This site on the DUF3903 domain-containing protein from Bacillus posed a problem of mixed chemistry. Its strands and adjoining helix placed hydrophobic side chains beside charged ones, so an antibody Fv had to cover nonpolar surface while accommodating groups that need water or a polar partner.

Target sequence: MIHRYEIEFSIMYGGKVTNLQSTIIPASSLEEANEKLQSEVKRRLGTCRVKIDTASLCSSEDGRYIIEPK

Starting Fv: VH: EVQLVESGGGLVQPGGSLRLSCAASGFIVAFNIMHWVRQAPGKGLEWVASINLLVDSTYYADSVKGRFTISADTSKNTAYLQMNSLRAEDTAVYYCARFGSPTSGKTKTYWGQGTLVTVSS VL: DIQMTQSPSSLSASVGDRVTITCRASQSIYSYLAWYQQKPGKAPKLLIYSASKLQSGVPSRFSGSRSGTDFTLTISSLQPEDFATYYCQQSLSSLRTFGQGTKVEIK

The predicted pose of the binder on its target:
């Protein structure tokens, strides 16, 4: 089943950190959504570090799932 | 500092076309959902379109489907709104925006200054 | 499509008054509702996110609440600088629908 995941993140590259950004990724799991995000950032920017601030399921209830930043 | 700068507005005849640009700085367009919102003179805000390049998704208001196309150029960090078959009711100030998280106060919302599109004989 | 019905269309109030503006969603949007303030010639400013959470830098006289699909923006003691038009926006879907707006005039 495909759900909509909201991920807040920043990108660390070249000694700089981007402003906090937010996007929505359709995926079957939070892990898949994170993998899609990491893959797209690497594809567009090359080697860099994505710092996840929060990740949550958009559509079911007012509740949220929070994943720990790596 | 985050900035969004719209350009490309002007006067156009009904049936004509215009392309609006939204140049972004301070964040990466390819990793954000970009939006166009318009406001007719003396009227309320109307959401027009959005693009999420990460997952190749676009969405349109029913009032513009088939006539408007949202796109983005990652090399220029710029979003676009191509407006075709323009009508008088498309007359508005067009804003681009990046909305913050609907559940967190950490990711901020930014709007451009707007660009005026006038569709008139 | 999620429709947002906002009321009233306009109101007049005095400095110090409590002002209440309501917005109803055509279907459940949970707490995915934002309130914006717009002054003439300016882009909108976010006041409230997640139905009831105050954005940083916004005066504490602004508050939001939810009851089912009904949402309320309250200004506890209206100030002269609160003359503006207020919009609700649903933030559940990729289509970020706005209410039609409420113009607040200071007597």
């Amino acid at each position: 089943m495909i759900h909509r995941y909201e991920i807040e993140f920043s990108i660390m590259y070249g000694g700089k950190v981007t402003n906090l950004q937010s996007t929505i990724i359709p995926a079957s799991s939070l892990e898949e959504a994170n993998e899609k995000l990491q893959s797209e950032v690497k594809r567009r920017l090359g080697t860099c570090r994505v710092k996840i601030d929060t990740a949550s399921l958009c559509s079911s209830e007012d509740g949220r799932y929070i994943i720990e930043p790596k | 500092e985050v900035q969004l700068v719209e350009s490309g507005g002007g006067l156009v005849q009904p049936g004509g076309s215009l392309r609006l640009s939204c140049a972004a700085s301070g964040f990466i367009v390819a990793f954000n959902i970009m939006h166009w919102v318009r406001q007719a003179p003396g009227k309320g805000l109307e959401w027009v379109a959005s693009i999420n390049l990460l997952v190749d998704s676009t969405y349109y208001a029913d009032s513009v489907k088939g006539r408007f196309t949202i796109s983005a150029d990652t090399s220029k960090n710029t979003a676009y709104l191509q407006m075709n078959s323009l009508r008088a009711e498309d007359t508005a100030v067009y804003y681009c925006a990046r909305f913050g998280s609907p559940t967190s106060g950490k990711t901020k919302t930014y709007w451009g200054q707007g660009t005026l599109v006038t569709v008139s004989s | 499509d999620i429709q947002m019905t906002q009321s009233p269309s306009s109101l007049s109030a005095s400095v110090g008054d409590r002002v209440t503006i309501t917005c109803r969603a055509s279907q459940s949007i949970y707490s995915y509702l934002a309130w914006y303030q717009q002054k003439p010639g300016k882009a909108p400013k976010l006041l409230i996110y997640s139905a009831s959470k105050l954005q940083s830098g916004v005066p504490s006289r602004f508050s939001g609440s939810r009851s089912g699909t009904d949402f309320t923006l309250t200004i506890s003691s209206l100030q002269p600088e609160d003359f503006a038009t207020y919009y609700c926006q649903q933030s559940l879907s990729s289509l970020r629908t706005f209410g039609q707006g409420t113009k607040v005039e200071i007597k």

All structures and effects on binding described here came from computation, not experiment. Numbering runs sequentially along each chain. Binder residues are marked VH or VL, and unmarked residues belong to the target. The parent sequence means the best design available at each step.

## Step 1: VH 31

Changing F to E at position 31 of VH was predicted to destabilize the complex severely. This CDR-H1 ring had rested among the target's F9, I11, V41, R44 and L45. The variant could not be placed reliably, probably because a carboxylate was poorly suited to such a hydrophobic patch.

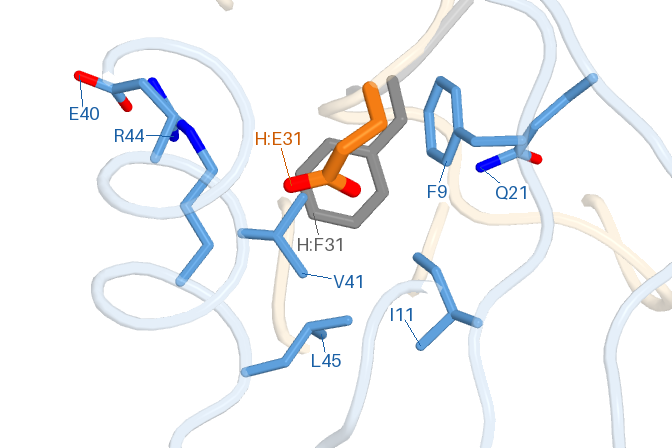
VH F to E at position 31 near F9, I11, V41 and L45, with the old side chain gray, the new one orange and target residues blue. Only one of the repeated predictions is pictured each time, with dashes for its possible hydrogen bonds; some don't hold up in repeat predictions, and the text doesn't count them.

## Step 2: VH 28 and 53

Together, I to Q at position 28 and L to T at position 53 of VH made binding more likely, by the model, and both entered the parent sequence. In CDR-H2, VH T53 formed a backbone hydrogen bond to R44, which the leucine had only grazed. VH 28 made marginal contact before and after. The new bond may have outweighed contacts lost elsewhere with L20 and Q21, although neither edit was tested alone.

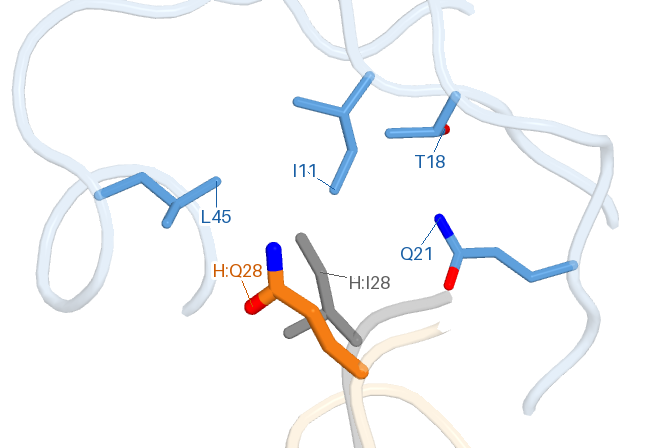
VH I to Q at position 28, with target I11, T18, Q21 and L45.

## Step 3: VH 104

The edit S to Q at position 104 of VH was predicted to destabilize the complex and was dropped. The CDR-H3 serine had hydrogen-bonded to E8, whereas glutamine merely lay against it. The longer side chain probably put its donor in the wrong place.

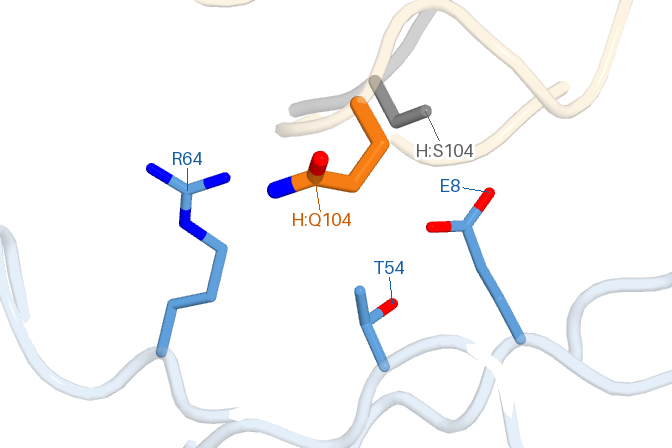
VH S to Q at position 104, beside target E8, T54 and R64.

## Step 4: VH 52 and VL 28

With N to S at position 52 of VH and S to R at position 28 of VL, the model found binding less likely, and the parent sequence stood. VH N52 had hydrogen-bonded to T23 and the backbone of I24, but serine scarcely reached T23. Neither residue at VL 28 engaged the target consistently, making the missing amide the likelier cause.

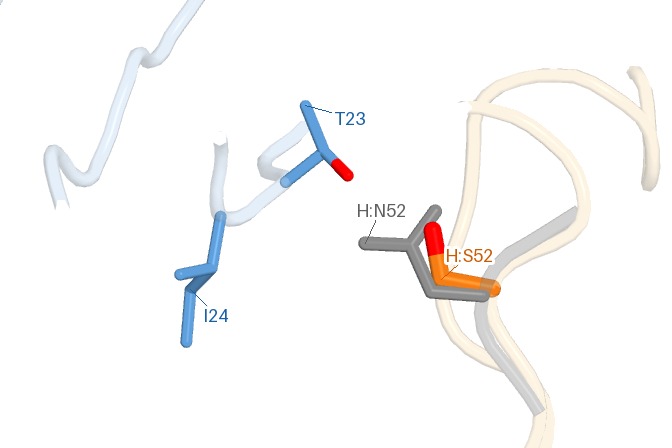
VH N to S at position 52, with target T23 and I24.

## Step 5: VH 55 and 103

Pairing V to L at position 55 with T to N at position 103 of VH brought a predicted destabilization, so neither was kept. VH V55 had covered I25 and P26, while leucine retained only P26. Asparagine gave up the hydrogen bond from VH T103 to E6. The Fv also shifted, losing the bond between VH N52 and T23 among other changes, so the cost could not be traced to one position.

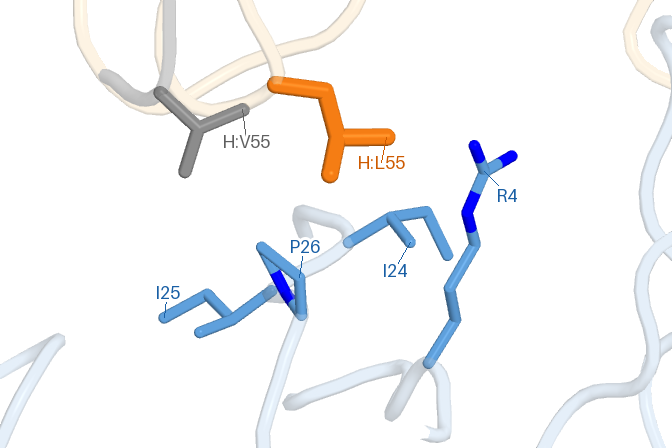
VH V to L at position 55, near target I24, I25 and P26.

## Step 6: VH 104 and VL 94

The edits S to E at position 104 of VH and S to D at position 94 of VL left the Fv less likely to bind, by the model, and were discarded. VL D94 turned a faint contact with R4 into a salt bridge. However, VH E104 replaced the hydrogen bond to E8 with a close approach of negative charges, which plausibly cancelled any benefit.

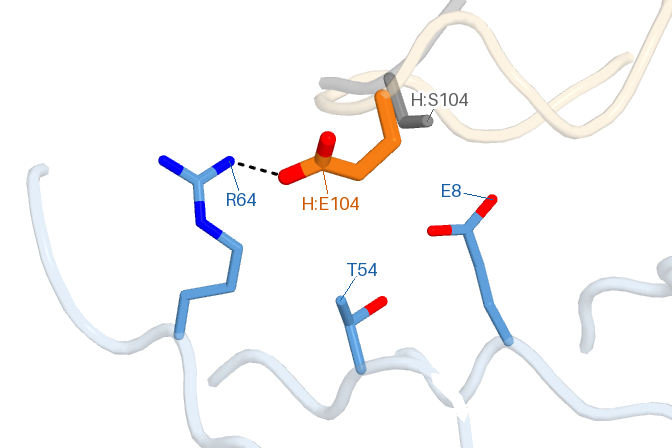
VH S to E at position 104, beside target E8, T54 and R64.

## Step 7: VH 55 and 101

A large destabilization was predicted for V to D at position 55 with S to G at position 101 of VH, and the parent sequence was retained. Aspartate lost valine's packing against I25 and P26, a nonpolar surface with little to offer a charge. Glycine removed serine's hydrogen bond to E6 and its packing against E8, and may have loosened CDR-H3. Either edit could have dominated.

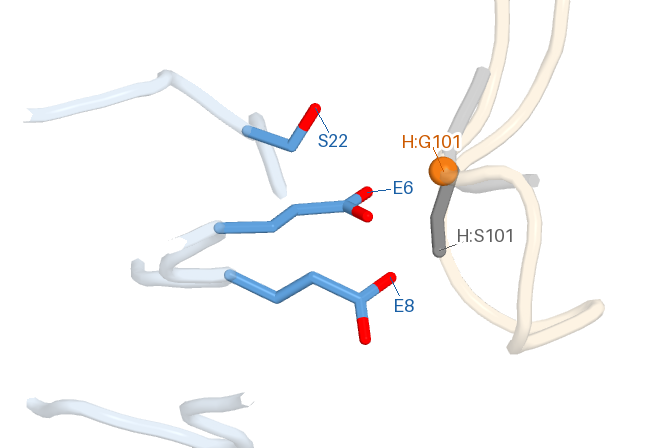
VH S to G at position 101, with target E6, E8 and S22.

## Step 8: VH 30 and 107

Combining A to D at position 30 and T to W at position 107 of VH made binding far less likely in the model, and neither advanced. VH 30 kept its backbone hydrogen bond to R44. Tryptophan extended threonine's packing on Q21 and S22 to L20 but surrendered a hydrogen bond to E8. That loss or the ring's bulk may have been costly, though the added aspartate could also have contributed.

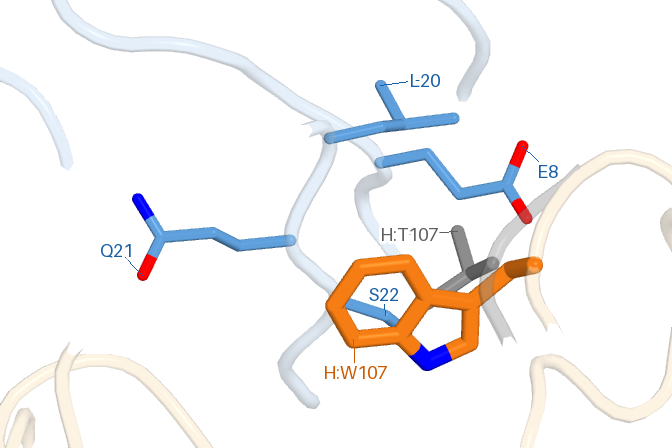
VH T to W at position 107, near target E8, L20, Q21 and S22.

## Step 9: VH 33

Changing I to V at position 33 of VH was predicted to destabilize the complex strongly, so isoleucine stayed. It had reached from CDR-H1 to I24, whereas valine held no lasting contact, and VH V55 also lost its packing against I25. The fit here apparently depended on a single methylene group.

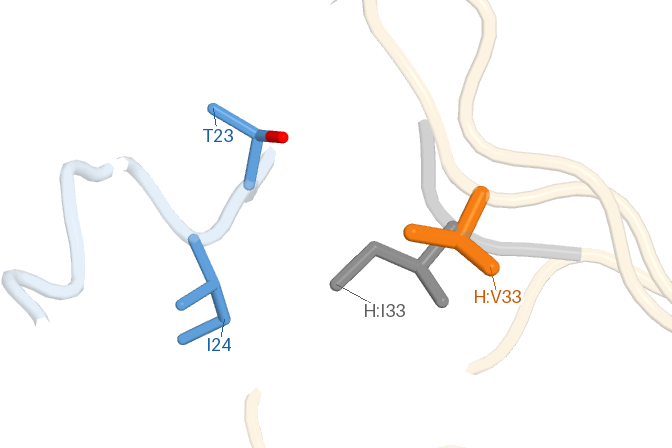
VH I to V at position 33, with target T23 and I24.

## Step 10: VH 102

The edit P to I at position 102 of VH was predicted to stabilize the complex and joined the parent sequence. Proline had simply rested against E6, while isoleucine hydrogen-bonded to it through the backbone and touched C58. VH T103 gained its own backbone bond to E6 and packing against S56, and VH S101 switched its hydrogen bond from E6 to E8. Removing proline frees a backbone NH and relaxes the chain's geometry, which probably let CDR-H3 settle along the strand.

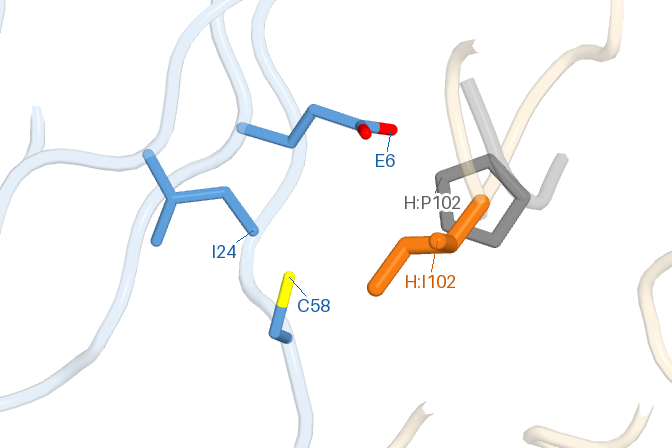
VH P to I at position 102, near target E6, I24 and C58.

## Step 11: VH 99 and 101

After F to E at position 99 and S to N at position 101 of VH, binding was far less likely, by the model, and both were abandoned. VH F99 had only brushed S22, while VH S101 had hydrogen-bonded to E8. No dependable arrangement emerged for the variant, leaving the cause uncertain. Extra negative charge in a loop facing E6 and E8 was one possibility.

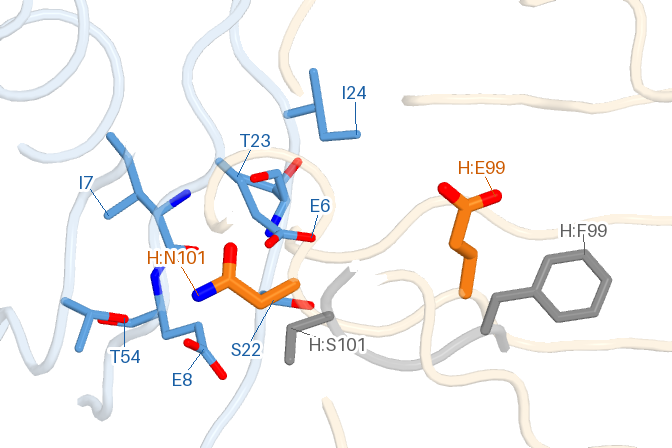
VH F to E at position 99 and S to N at position 101, overlaid on the parent sequence's pose near target E6, E8 and S22.

## Step 12: VH 28 and 103

The pair Q to I at position 28 and T to V at position 103 of VH gave a predicted stabilization and was carried forward. The restored isoleucine kept a backbone bond to Q21 and replaced the side-chain hydrogen bond that glutamine had by then formed with packing. Valine lost threonine's hydroxyl bond to E6 but preserved the backbone bond and the contact with S56. CDR-H1 also gained contacts with N19, Q21 and S22, perhaps offsetting losses at I25 and E8. The edits' separate contributions remained unknown.

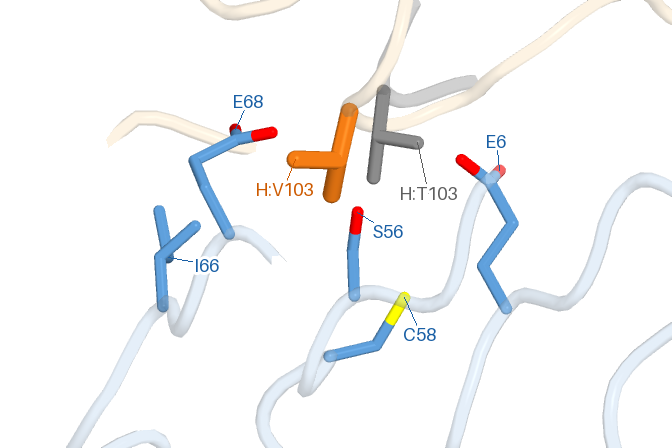
VH T to V at position 103, with target E6, S56 and C58.

## Step 13: VL 30 and 92

Introducing Y to W at position 30 and L to Y at position 92 of VL left predicted stability about the same, and the parent sequence stood. Tryptophan reached S60 and E61, where tyrosine had made no consistent contact, and VL Y32 gained a bond to the S60 backbone. Meanwhile, VL 92 lost its backbone bond to R4. Gains and losses may have balanced.

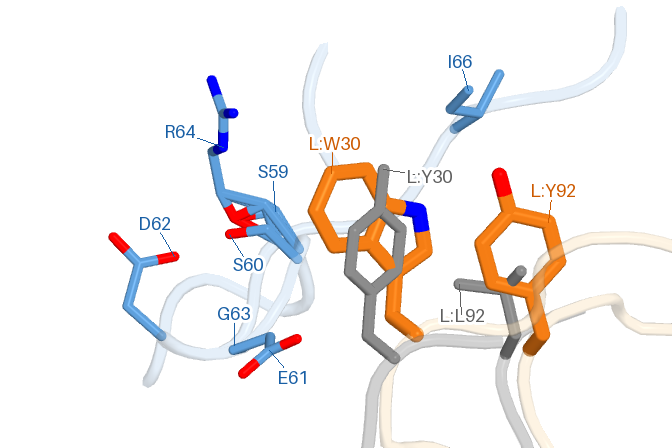
VL Y to W at position 30 and L to Y at position 92, with target S59, S60 and E61.

## Step 14: VL 32 and 91

With Y to N at position 32 and S to W at position 91 of VL, the Fv was about as likely to bind, by the model, and neither edit was adopted. Asparagine lost tyrosine's packing against C58, S59 and I66 and its bond to the S59 backbone. VL 91 had no stable contact in either form. This suggested that the VL edge of the interface contributed little.

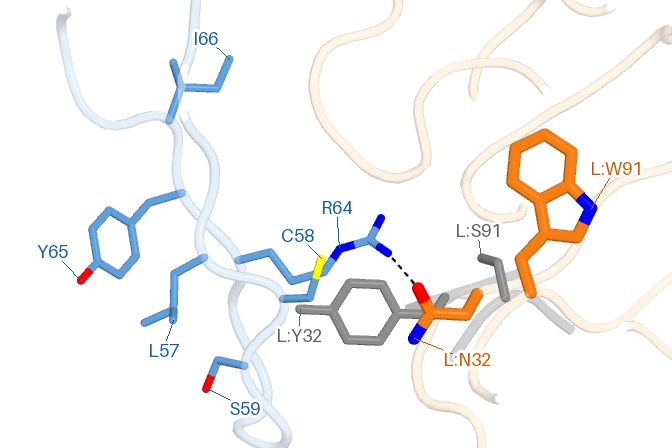
VL Y to N at position 32 and S to W at position 91, with target C58, S59 and I66.

## Step 15: VH 28 and 98

Changing I to N at position 28 and R to I at position 98 of VH was predicted to destabilize the complex greatly, and both edits were dropped. Asparagine kept the backbone bond to Q21, but packing against Q21 disappeared at VH 28, 31 and 32. VH R98 had only skimmed L20, and isoleucine made no persistent contact. A loosened CDR-H1 was a plausible cause, though the arginine may also have supported the loops from the base of CDR-H3.

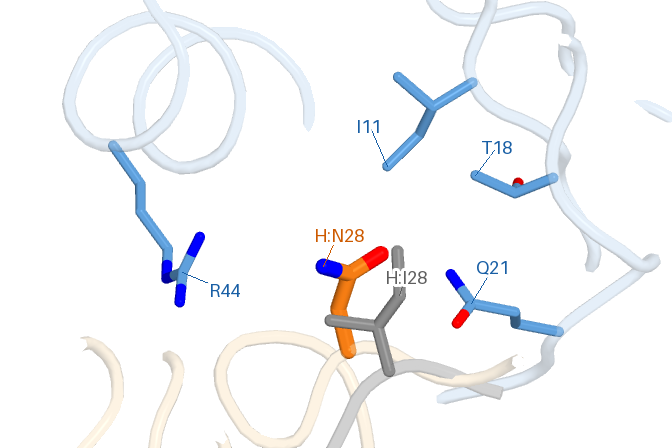
VH I to N at position 28, near target I11, T18 and Q21.

## Step 16: VH 54 and VL 94

The edits L to H at position 54 of VH and S to Q at position 94 of VL made binding much less likely in the model and were not kept. VH L54 had spanned strand residue T23 and helix residues L37 and E40, while histidine held only E40. VL 94 traded a glancing contact with R4 for one with E68. The more polar, flat ring probably fitted poorly, although CDR-H1 contacts also rearranged.

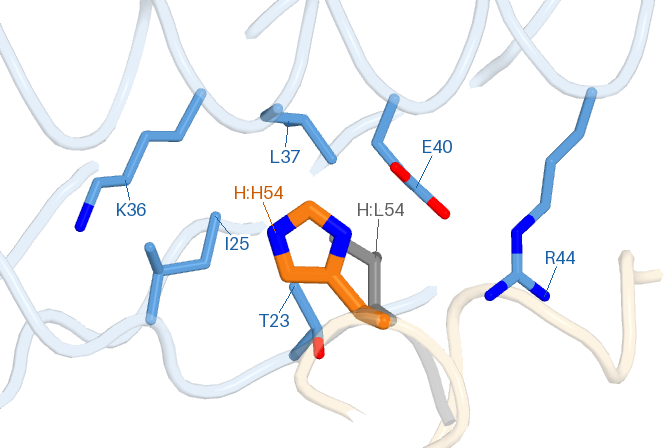
VH L to H at position 54, with target T23, L37 and E40.

## The resulting design

The best design came from step 12 and was far more likely to bind than the starting Fv, by the model. It differed only in VH, with L to T at position 53, P to I at position 102 and T to V at position 103.

Final Fv: VH: EVQLVESGGGLVQPGGSLRLSCAASGFIVAFNIMHWVRQAPGKGLEWVASINTLVDSTYYADSVKGRFTISADTSKNTAYLQMNSLRAEDTAVYYCARFGSIVSGKTKTYWGQGTLVTVSS VL: DIQMTQSPSSLSASVGDRVTITCRASQSIYSYLAWYQQKPGKAPKLLIYSASKLQSGVPSRFSGSRSGTDFTLTISSLQPEDFATYYCQQSLSSLRTFGQGTKVEIK

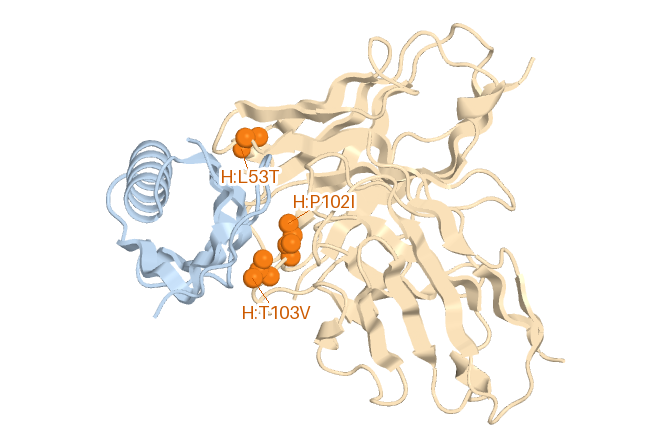
The whole final complex, with the target pale blue, the binder pale orange and side chains that differ from the start as orange spheres.

The predictions favored an interface carried by VH. Its nonpolar side called for phenylalanine at VH 31 between strands and helix, isoleucine at VH 33 against I24 and, on the evidence of paired edits, aliphatic residues at VH 28, 54 and 55. Its polar side favored asparagine at VH 52 for T23 and I24, threonine at VH 53 near R44, and small hydroxyl residues at VH 101, 104 and 107 around E8, although only VH 104 among these was tested alone. At VH 102 and 103, the model preferred branched nonpolar residues with backbones free to bond to E6.

The predictions argued against acids on the hydrophobic patches or near E6 and E8, against shortening well-fitted side chains, and against enlarging the small polar residues of CDR-H3. VL tolerated substantial edits but offered no predicted gain.